# An antibody Fv against a Calycomorphotria hydatis protein

The target was the carboxypeptidase regulatory-like domain-containing protein from Calycomorphotria hydatis.

Target sequence: MSRIFALLLLCGTLLSAGCSPKSDGPQRYSLSGVVTYNGQPVEYGQVMLSPDRDKGNSGPASVARIQNGEYETFPGKGVVGGAFKVTITSDNPQNEYSDPIFPPYKTTVELPHEATTHDFVVPVK

Starting Fv, numbered sequentially along each chain: VH: QVQLQQSGAELVKPGASVKLSCTPSGFGLYKMYIQWVKQRPEQGLEWIGRIFTAIGLTKYDPKFQGKATITADTSSNTAYLQLSSLTSEDTAVYYCASPLFDYENSELREYWGQGTTVTVSS VL: DIEMTQSPSSLGVSVGEKVTMSCKSSQNLLRPVRNRNFLAWYQQKPGQSPKLLIYWASTRASGVPDRFTGTGSGTDFTLTISSVKAEDLAVYYCQQIYEPPLTFGAGTKLELK

Structure prediction before any mutation:
Amino acid sequence: MSRIFALLLLCGTLLSAGCSPKSDGPQRYSLSGVVTYNGQPVEYGQVMLSPDRDKGNSGPASVARIQNGEYETFPGKGVVGGAFKVTITSDNPQNEYSDPIFPPYKTTVELPHEATTHDFVVPVK
Amino acid sequence: QVQLQQSGAELVKPGASVKLSCTPSGFGLYKMYIQWVKQRPEQGLEWIGRIFTAIGLTKYDPKFQGKATITADTSSNTAYLQLSSLTSEDTAVYYCASPLFDYENSELREYWGQGTTVTVSS
Amino acid sequence: DIEMTQSPSSLGVSVGEKVTMSCKSSQNLLRPVRNRNFLAWYQQKPGQSPKLLIYWASTRASGVPDRFTGTGSGTDFTLTISSVKAEDLAVYYCQQIYEPPLTFGAGTKLELK
């Protein structure tokens, strides 16, 4: 790939990063990891990360789906780094009438200003 | 304040296909269970299937395999039921419904659309 | 598939009467985790969508009057209306919510005598 060299031509390809309007938001870094509960992968759920404003952090929230115990923020929707408030929830996609296997778990994390991995362990009551 | 708004009535010919829509208001479609239920005139309720929108995971009653296709488009905030190869047996009201566990109040809520009437006539 | 059998198919009542209706499943609906029976009851009035009354066999949905009581476990379930009001005239469906396909019973129609 020539370095997006024909920017006028490559803007029509939709896949060239150099031709897309650049986000004016803060730098976001990918975040991934595993989530476990009672020694087992959380099969389905959600990790929601909000910058911890009480610790001076700011910026957009990030949401990642847990599948088969693993989560990863969507490309372009990662974290800004710094202190975060985290909420982890579970789902049961096999039975929509089951309540979650644990209550919403709230915790905090300090994340580096770079792509990283972070595993969560939801405590057993 | 969650409502499931369904598309309008359909009058169609045998052999055609129809695509019904269900749009939640007050809630994004992400991470919802959207079920579809059929009710023939003066008949009971039949569960068709459902989709878990977060991962596109579907389950169907075997009786509707090949007849019904359930999809969701989170970018348009809309779930769909497509019915193919329509016959008079498909004349019914079709409901969408969504159970939602409200952990803050420790209760299950279930939202139902108003129903879409499909009439198949020759 | 789990079959759901409701009885009676219709029931004539006067306002103020106590009524019961039965729902039986072909399989045990009890899940031992949390000890819950995966059975729901619905009310459907003419021209309206179904309304959830009871879930997990005995838990009243929000806004449902306490005259509606779900009981039973395993394969045998009962919906009781302690003192029928005119607004309760409807068809009542049970549904197993244990595993897909989430089958409904045929319904019990509650009619005014």
């Amino acid at each position: 790939m020539s370095r997006i060299f024909a920017l006028l031509l490559l803007c029509g390809t939709l896949l060239s990063a150099g031709c897309s309007p650049k986000s004016d938001g803060p730098q976001r870094y990918s975040l991934s990891g595993v989530v476990t509960y009672n020694g087992q992968p959380v099969e389905y759920g959600q990790v929601m990360l909000s910058p911890d404003r009480d610790k001076g952090n700011s910026g957009p929230a990030s949401v990642a789906r847990i599948q088969n115990g693993e989560y990863e923020t969507f490309p372009g929707k990662g974290v800004v780094g710094g202190a975060f408030k985290v909420t982890i929830t579970s789902d049961n996609p096999q039975n929509e009438y089951s309540d979650p296997i644990f209550p919403p778990y709230k915790t905090t994390v300090e994340l580096p200003h770079e792509a990283t991995t972070h595993d969560f362990v939801v405590p057993v009551k | 304040q969650v409502q499931l708004q369904q598309s309008g009535a359909e009058l169609v010919k045998p052999g055609a296909s129809v695509k019904l829509s269900c749009t939640p208001s007050g809630f994004g479609l992400y991470k919802m269970y959207i079920q579809w239920v059929k009710q023939r005139p003066e008949q009971g309720l039949e569960w068709i299937g459902r989709i878990f929108t977060a991962i596109g995971l579907t389950k169907y009653d075997p009786k509707f395999q090949g007849k019904a296709t359930i999809t969701a488009d989170t970018s348009s905030n809309t779930a769909y039921l497509q019915l193919s190869s329509l016959t008079s047996e498909d004349t019914a009201v079709y409901y969408c419904a969504s159970p939602l566990f409200d952990y803050e109040n420790s209760e299950l809520r279930e939202y139902w659309g108003q129903g879409t009437t499909v009439t198949v006539s020759s | 598939d789990i079959e759901m059998t409701q009885s009676p198919s219709s029931l004539g009542v006067s306002v103020g009467e106590k009524v019961t209706m039965s729902c039986k499943s072909s399989q045990n609906l009890l899940r031992p985790v949390r000890n819950r029976n995966f059975l729901a009851w619905y009310q459907q009035k003419p021209g309206q969508s179904p309304k959830l009354l009871i879930y997990w066999a005995s838990t009243r949905a929000s806004g449902v009057p306490d005259r509606f009581t779900g009981t039973g476990s395993g394969t045998d379930f009962t919906l009781t209306i302690s003192s029928v009001k005119a607004e309760d005239l409807a068809v009542y469906y049970c549904q197993q919510i244990y595993e897909p396909p989430l089958t409904f019973g045929a319904g019990t129609k509650l009619e005014l005598k």

All structures and binding changes described here were computed from predicted interfaces, and none was measured.

## Around target Pro93 to Pro104

The first variant combined heavy Tyr33Ser with light Arg34Phe and Arg36Leu, and computed binding went down. Heavy Tyr33 had rested against target Pro93 and Glu96 and hydrogen-bonded to the target Asn92 backbone, while the light arginines formed salt bridges with target Asp99. No reliable pose emerged, so the loss of the heavy-chain ring and the positive charges was only a plausible explanation.

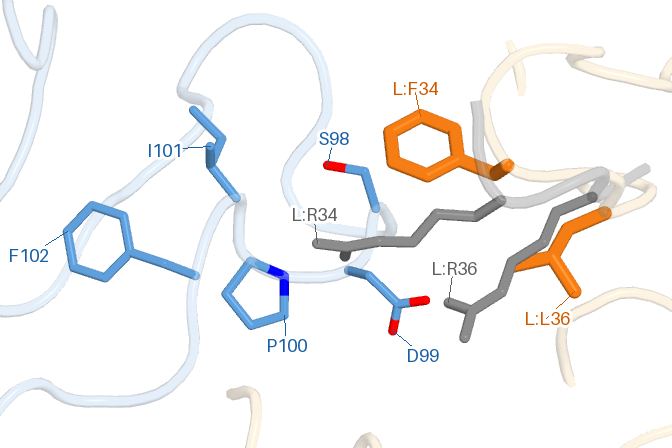
Light Arg34Phe and Arg36Leu near target Ser98 to Phe102, with old side chains gray, new ones orange and target residues blue. Dashes in these pictures mark polar contacts in a single prediction; a bond that most other predictions lack is treated as absent in the text.

Heavy Tyr103Phe with light Arg31His ranked about the same as the starting design and was not kept. The ring at heavy 103 stayed against target Pro104 and traded target Pro103 for Pro100, suggesting that its hydroxyl mattered little on this nonpolar surface. Light Arg31 had only grazed target Asn95, and histidine made no lasting contact.

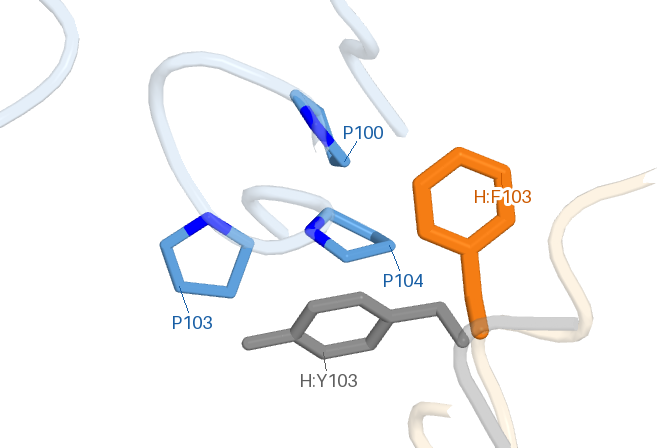
Heavy Tyr103Phe with target Pro100, Pro103 and Pro104.

Pairing heavy Arg50Ala with light Pro100Arg left computed binding essentially unchanged. Heavy Arg50 had formed a salt bridge with target Glu96 and hydrogen bonds to the backbone of target Pro93 and Gln94. Alanine gave these up, but the new light arginine reached target Glu96 and the Pro93 backbone. An arginine from one chain thus appeared to stand in for an arginine from the other. The starting design remained the best design so far.

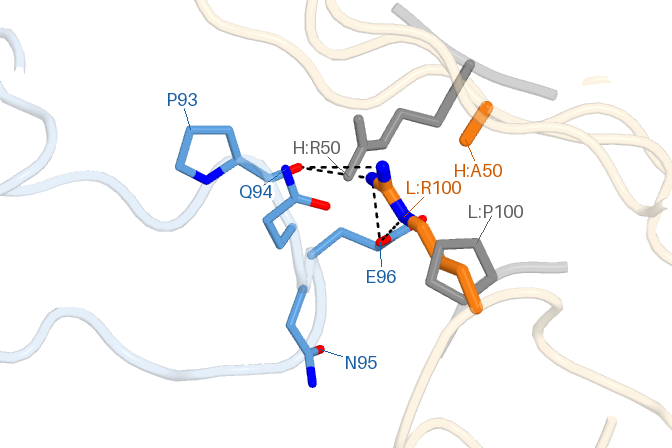
Heavy Arg50Ala and light Pro100Arg around target Pro93 to Glu96.

A variant carrying heavy Tyr30Lys with light Arg34Pro and Trp56Phe was predicted to weaken binding. Its pose was uncertain, but proline could not supply the salt bridge to target Asp99, and phenylalanine lacked the ring NH that could replace tryptophan's hydrogen bond to the target Tyr97 backbone. Heavy Tyr30 had merely brushed target Gln46.

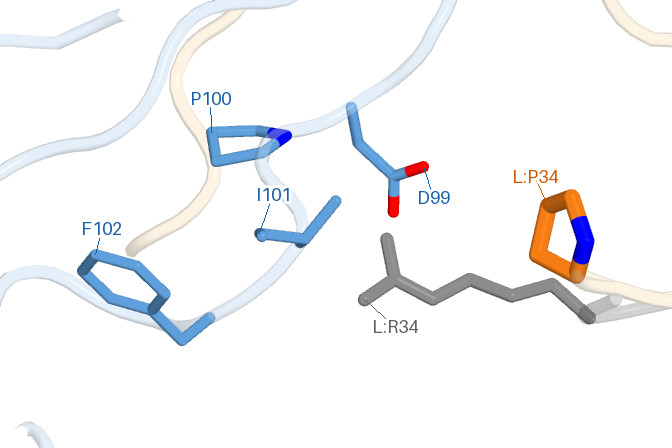
Light Arg34Pro, laid onto the earlier design's pose, beside target Asp99 to Phe102.

## The light chain at target Asn95 and Tyr97

Light Ile97Phe, Tyr98Thr and Pro100Arg together ranked worse than the starting design. The backbones of light Ile97 and Tyr98 had hydrogen-bonded to target Asn95, and the isoleucine lay against target Tyr97. A bulkier ring may have disturbed this fit, although no dependable structure was available to show it.

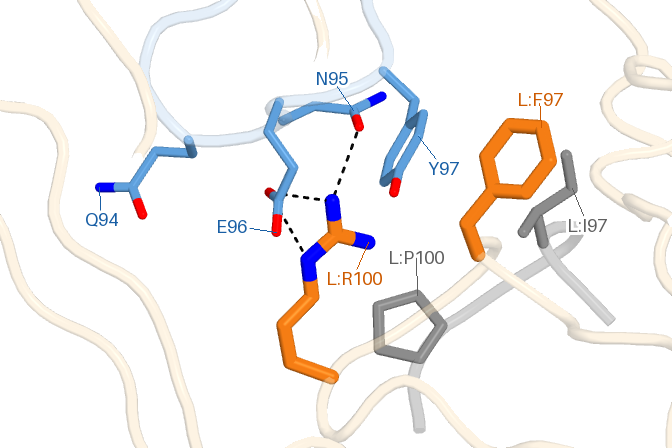
Light Pro100Arg and Ile97Phe near target Gln94 to Tyr97.

With heavy Tyr30Arg and Phe52Trp plus light Ile97Tyr, computed binding went down sharply. Heavy Phe52 had covered target Asp91 and Pro93, so both it and light Ile97 were enlarged where they already touched the target. Crowding was a reasonable inference, but the variant could not be placed confidently and no substitution could be singled out.

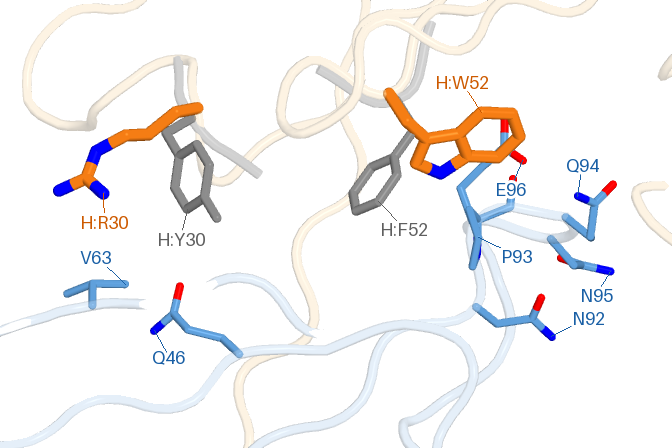
Heavy Phe52Trp and Tyr30Arg, laid onto the earlier design's pose, with target Gln46, Val63 and Asn92 to Glu96.

## Heavy CDR3 and target Pro100 to Pro103

Heavy Lys31Asp with heavy Ser106Trp was predicted to strengthen binding, and this became the best design so far. Serine had made no stable contact, whereas tryptophan lay across target Pro100, Ile101, Phe102 and Pro103, a hydrophobic stretch suited to a broad ring. At heavy 31, aspartate gave up lysine's salt bridge to target Asp91 and hydrogen bond to target Thr89. The new nonpolar contact probably outweighed these losses, though neither substitution was tested alone.

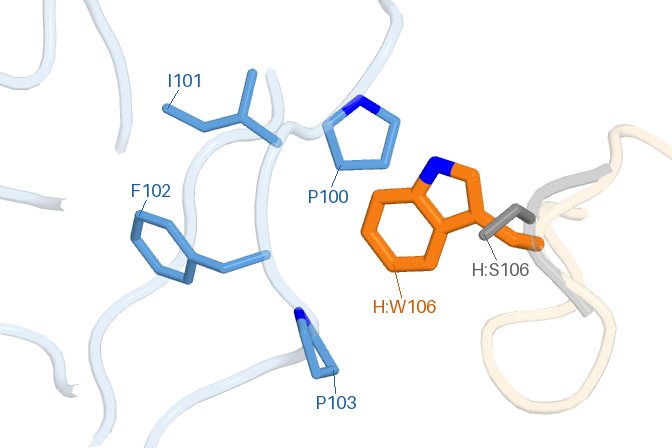
Heavy Ser106Trp with target Pro100 to Pro103, the old binder laid onto the new pose.

On that background, heavy Leu29Gly and Trp106Ser with light Phe38Tyr ranked far worse. The variant, which had no trustworthy pose, removed the new tryptophan and added a hydroxyl where light Phe38 met target Tyr97 and Ser98. Heavy Leu29 had no regular target partner, but glycine there might have loosened its loop.

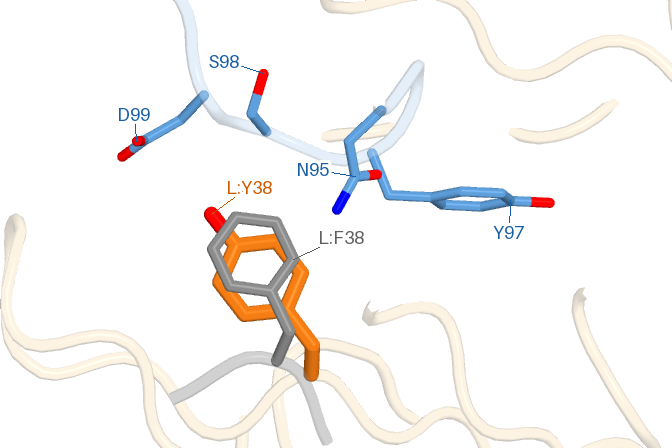
Light Phe38Tyr among target Asn95, Tyr97, Ser98 and Asp99.

## Light CDR1 and target Tyr97 to Asp99

Heavy Arg50Asn with light Arg34Trp and Arg36Asn sent computed binding steeply down. In the best design so far, heavy Arg50 paired with target Glu96 and light Arg36 with target Asp99, while light Arg34 hydrogen-bonded to target Tyr44 and the Asp99 backbone. The new contacts were uncertain, but neutral replacements presumably left this acidic loop short of countercharge.

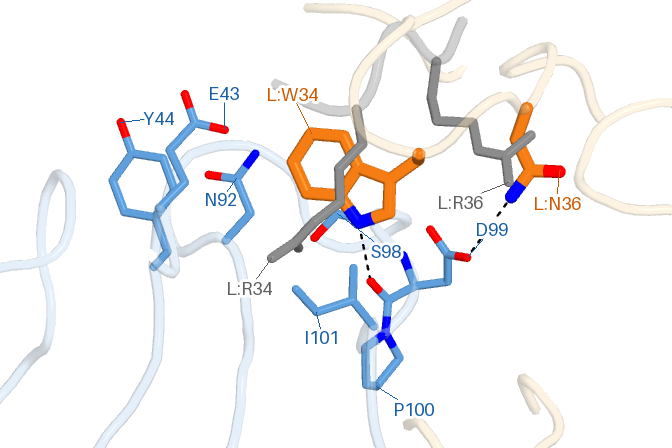
Light Arg34Trp and Arg36Asn near target Tyr44 and Ser98 to Ile101.

Heavy Leu57Val and Phe101Gly with light Phe38Ser were predicted to weaken binding greatly. Heavy Phe101 had leaned on target Pro100 and light Phe38 on target Tyr97 and Ser98, while heavy Leu57 only skimmed target Gln94. No pose was secure, but glycine and serine seemed too small to replace the rings.

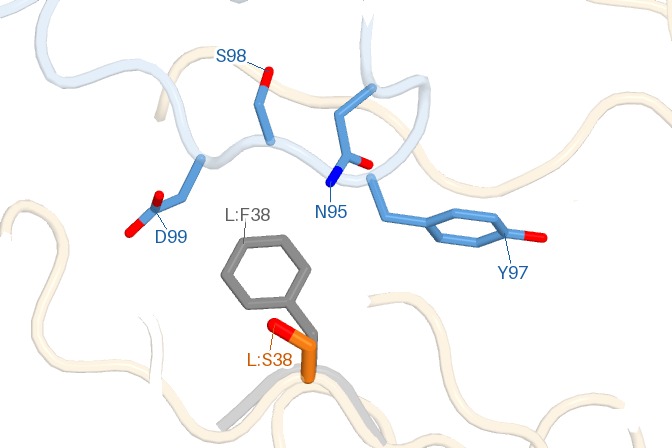
Light Phe38Ser, laid onto the earlier design's pose, with target Asn95 and Tyr97 to Asp99.

Light Arg34Lys with light Arg36Val ranked far worse than the best design so far. Because nothing else changed, the result tied the loss to the arginine pair beside target Asp99. Lysine kept a positive charge but lacked arginine's broad hydrogen-bonding group, and valine could not form a salt bridge. Without a reliable structure, their separate roles stayed unresolved.

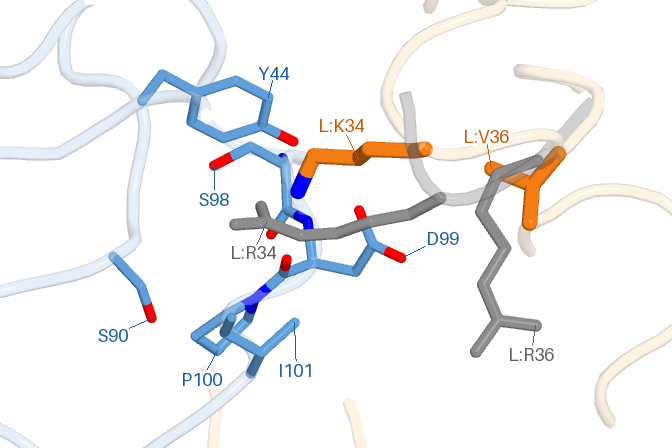
Light Arg34Lys and Arg36Val, laid onto the earlier design's pose, near target Tyr44 and Ser98 to Ile101.

For heavy Phe101Tyr with light Arg36Thr, computed binding went down. Tyrosine still touched target Pro100, but threonine offered target Asp99 a hydrogen bond in place of a salt bridge. Elsewhere, heavy Trp106 lost target Pro100 and heavy Tyr103 gained target Phe102. The missing charge was a likely contributor, consistent with the other variants at light 36.

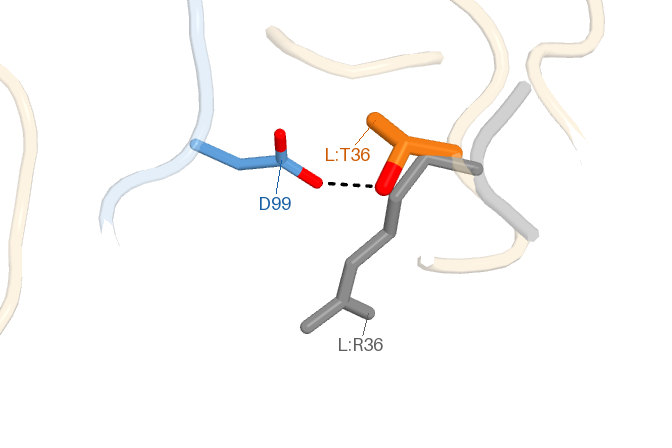
Light Arg36Thr beside target Asp99.

## Heavy-chain rings and the target's prolines

Heavy Tyr30Ala, Tyr33Phe and Phe101Trp together ranked far better, and all were carried forward. Heavy Phe33 stayed against target Pro93 and Glu96 without tyrosine's hydrogen bond to the Pro93 backbone. Heavy Trp101 covered target Asp99 as well as Pro100, and neither residue at heavy 30 engaged the target consistently.

Nearby, heavy Arg50 regained a hydrogen bond to the target Pro93 backbone and heavy Phe52 reached target Gln46, although heavy Asp31 approached the like-charged target Asp91. Better ring packing may have driven the gain, but these modest contact changes did not fully explain its size.

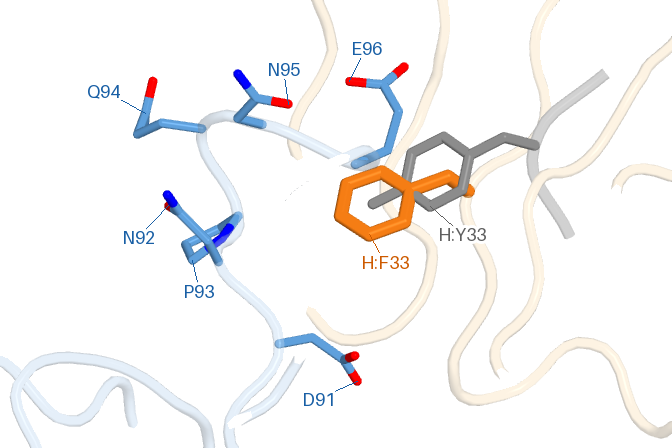
Heavy Tyr33Phe with target Asp91 to Glu96.

With heavy Gly28Pro, Tyr103Phe and Glu107Lys, computed binding went up, giving a new best design so far. The contacts did not explain why. Heavy Phe103 met target Pro100, Pro103 and Pro104 as tyrosine had, heavy 28 and 107 had no persistent target partners, and heavy Glu110 lost some contact with target Tyr97. Proline might have stiffened its loop, or lysine might have suited the site's negative charge from a distance.

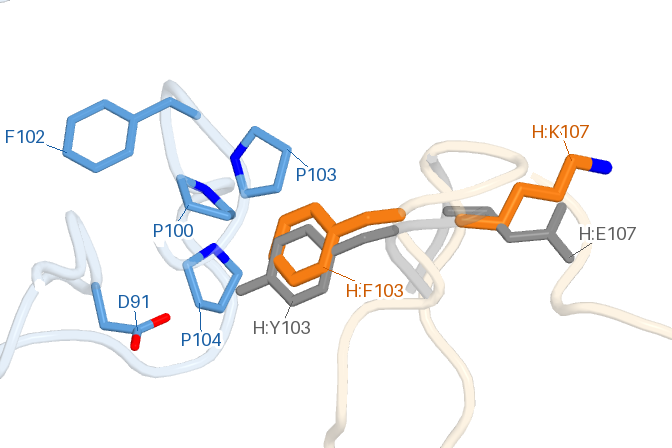
Heavy Tyr103Phe and Glu107Lys with target Asp91, Pro100 and Phe102 to Pro104.

## Beside target Pro93 and Tyr97

Heavy Leu57Val with light Phe38Arg was predicted to weaken binding substantially and was not kept. The shorter valine lost leucine's contact with target Pro93. Arginine hydrogen-bonded to the target Tyr97 backbone but gave up the ring's fit against target Asn95 and Tyr97, and heavy Gln35 lost its hydrogen bond to target Glu96. The new polar contact apparently could not make up for the lost packing.

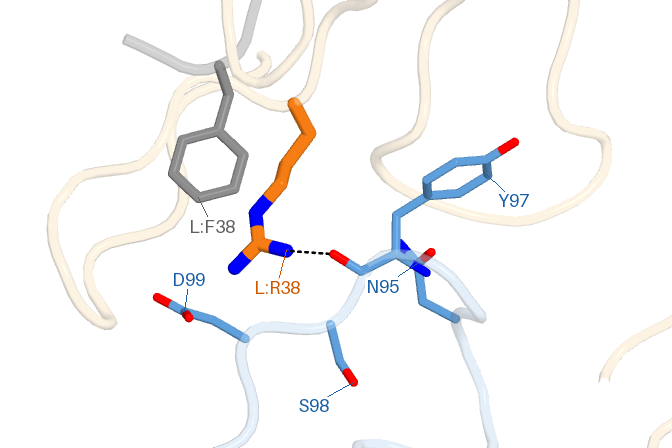
Light Phe38Arg among target Asn95, Tyr97, Ser98 and Asp99.

## The whole interface

The best design overall carried heavy Gly28Pro, Tyr30Ala, Lys31Asp, Tyr33Phe, Phe101Trp, Tyr103Phe, Ser106Trp and Glu107Lys, with the light chain unchanged. It ranked far better than the start and had a confidently predicted interface.

Final Fv: VH: QVQLQQSGAELVKPGASVKLSCTPSGFPLADMFIQWVKQRPEQGLEWIGRIFTAIGLTKYDPKFQGKATITADTSSNTAYLQLSSLTSEDTAVYYCASPLWDFENWKLREYWGQGTTVTVSS VL: DIEMTQSPSSLGVSVGEKVTMSCKSSQNLLRPVRNRNFLAWYQQKPGQSPKLLIYWASTRASGVPDRFTGTGSGTDFTLTISSVKAEDLAVYYCQQIYEPPLTFGAGTKLELK

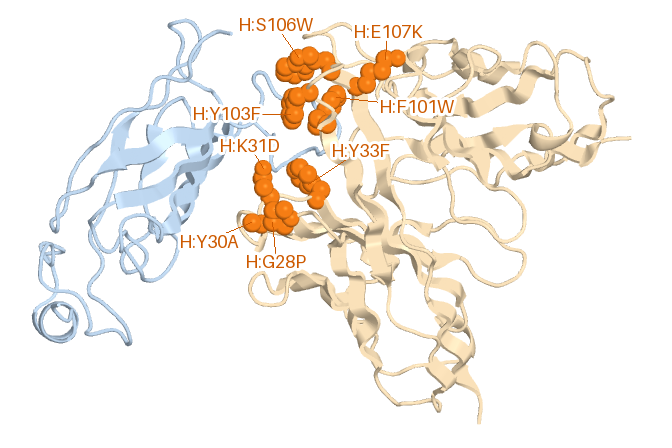
The final complex, with the target pale blue, the binder pale orange and side chains that differ from the start as orange spheres.

The predictions favored a binder that enclosed the target loop from Asp91 to Pro104, meeting its acids with arginines and its prolines with aromatic rings. Light Arg34 and Arg36 paired with target Asp99. Heavy Arg50 paired with target Glu96, a role that an arginine at light 100 seemed able to assume. Heavy Phe33 and Phe52 covered target Pro93, while heavy Trp101, Phe103 and Trp106 spread over the nonpolar stretch from target Pro100 to Pro104. Tyrosine hydroxyls appeared dispensable at heavy 33 and 103.

Around target Tyr97, the predictions favored keeping the existing pocket: light Phe38, Ile97 and Leu102 and heavy Pro99 and Leu108 for packing, with heavy Gln35 and Glu110 and light Trp56 for hydrogen bonds. The changes they disfavored, always tested in combinations, were replacing the arginines at light 34 and 36, putting a polar group at light 38, enlarging light 97 to an aromatic ring, and shrinking the rings at heavy 33, 101 or 106 to serine or glycine.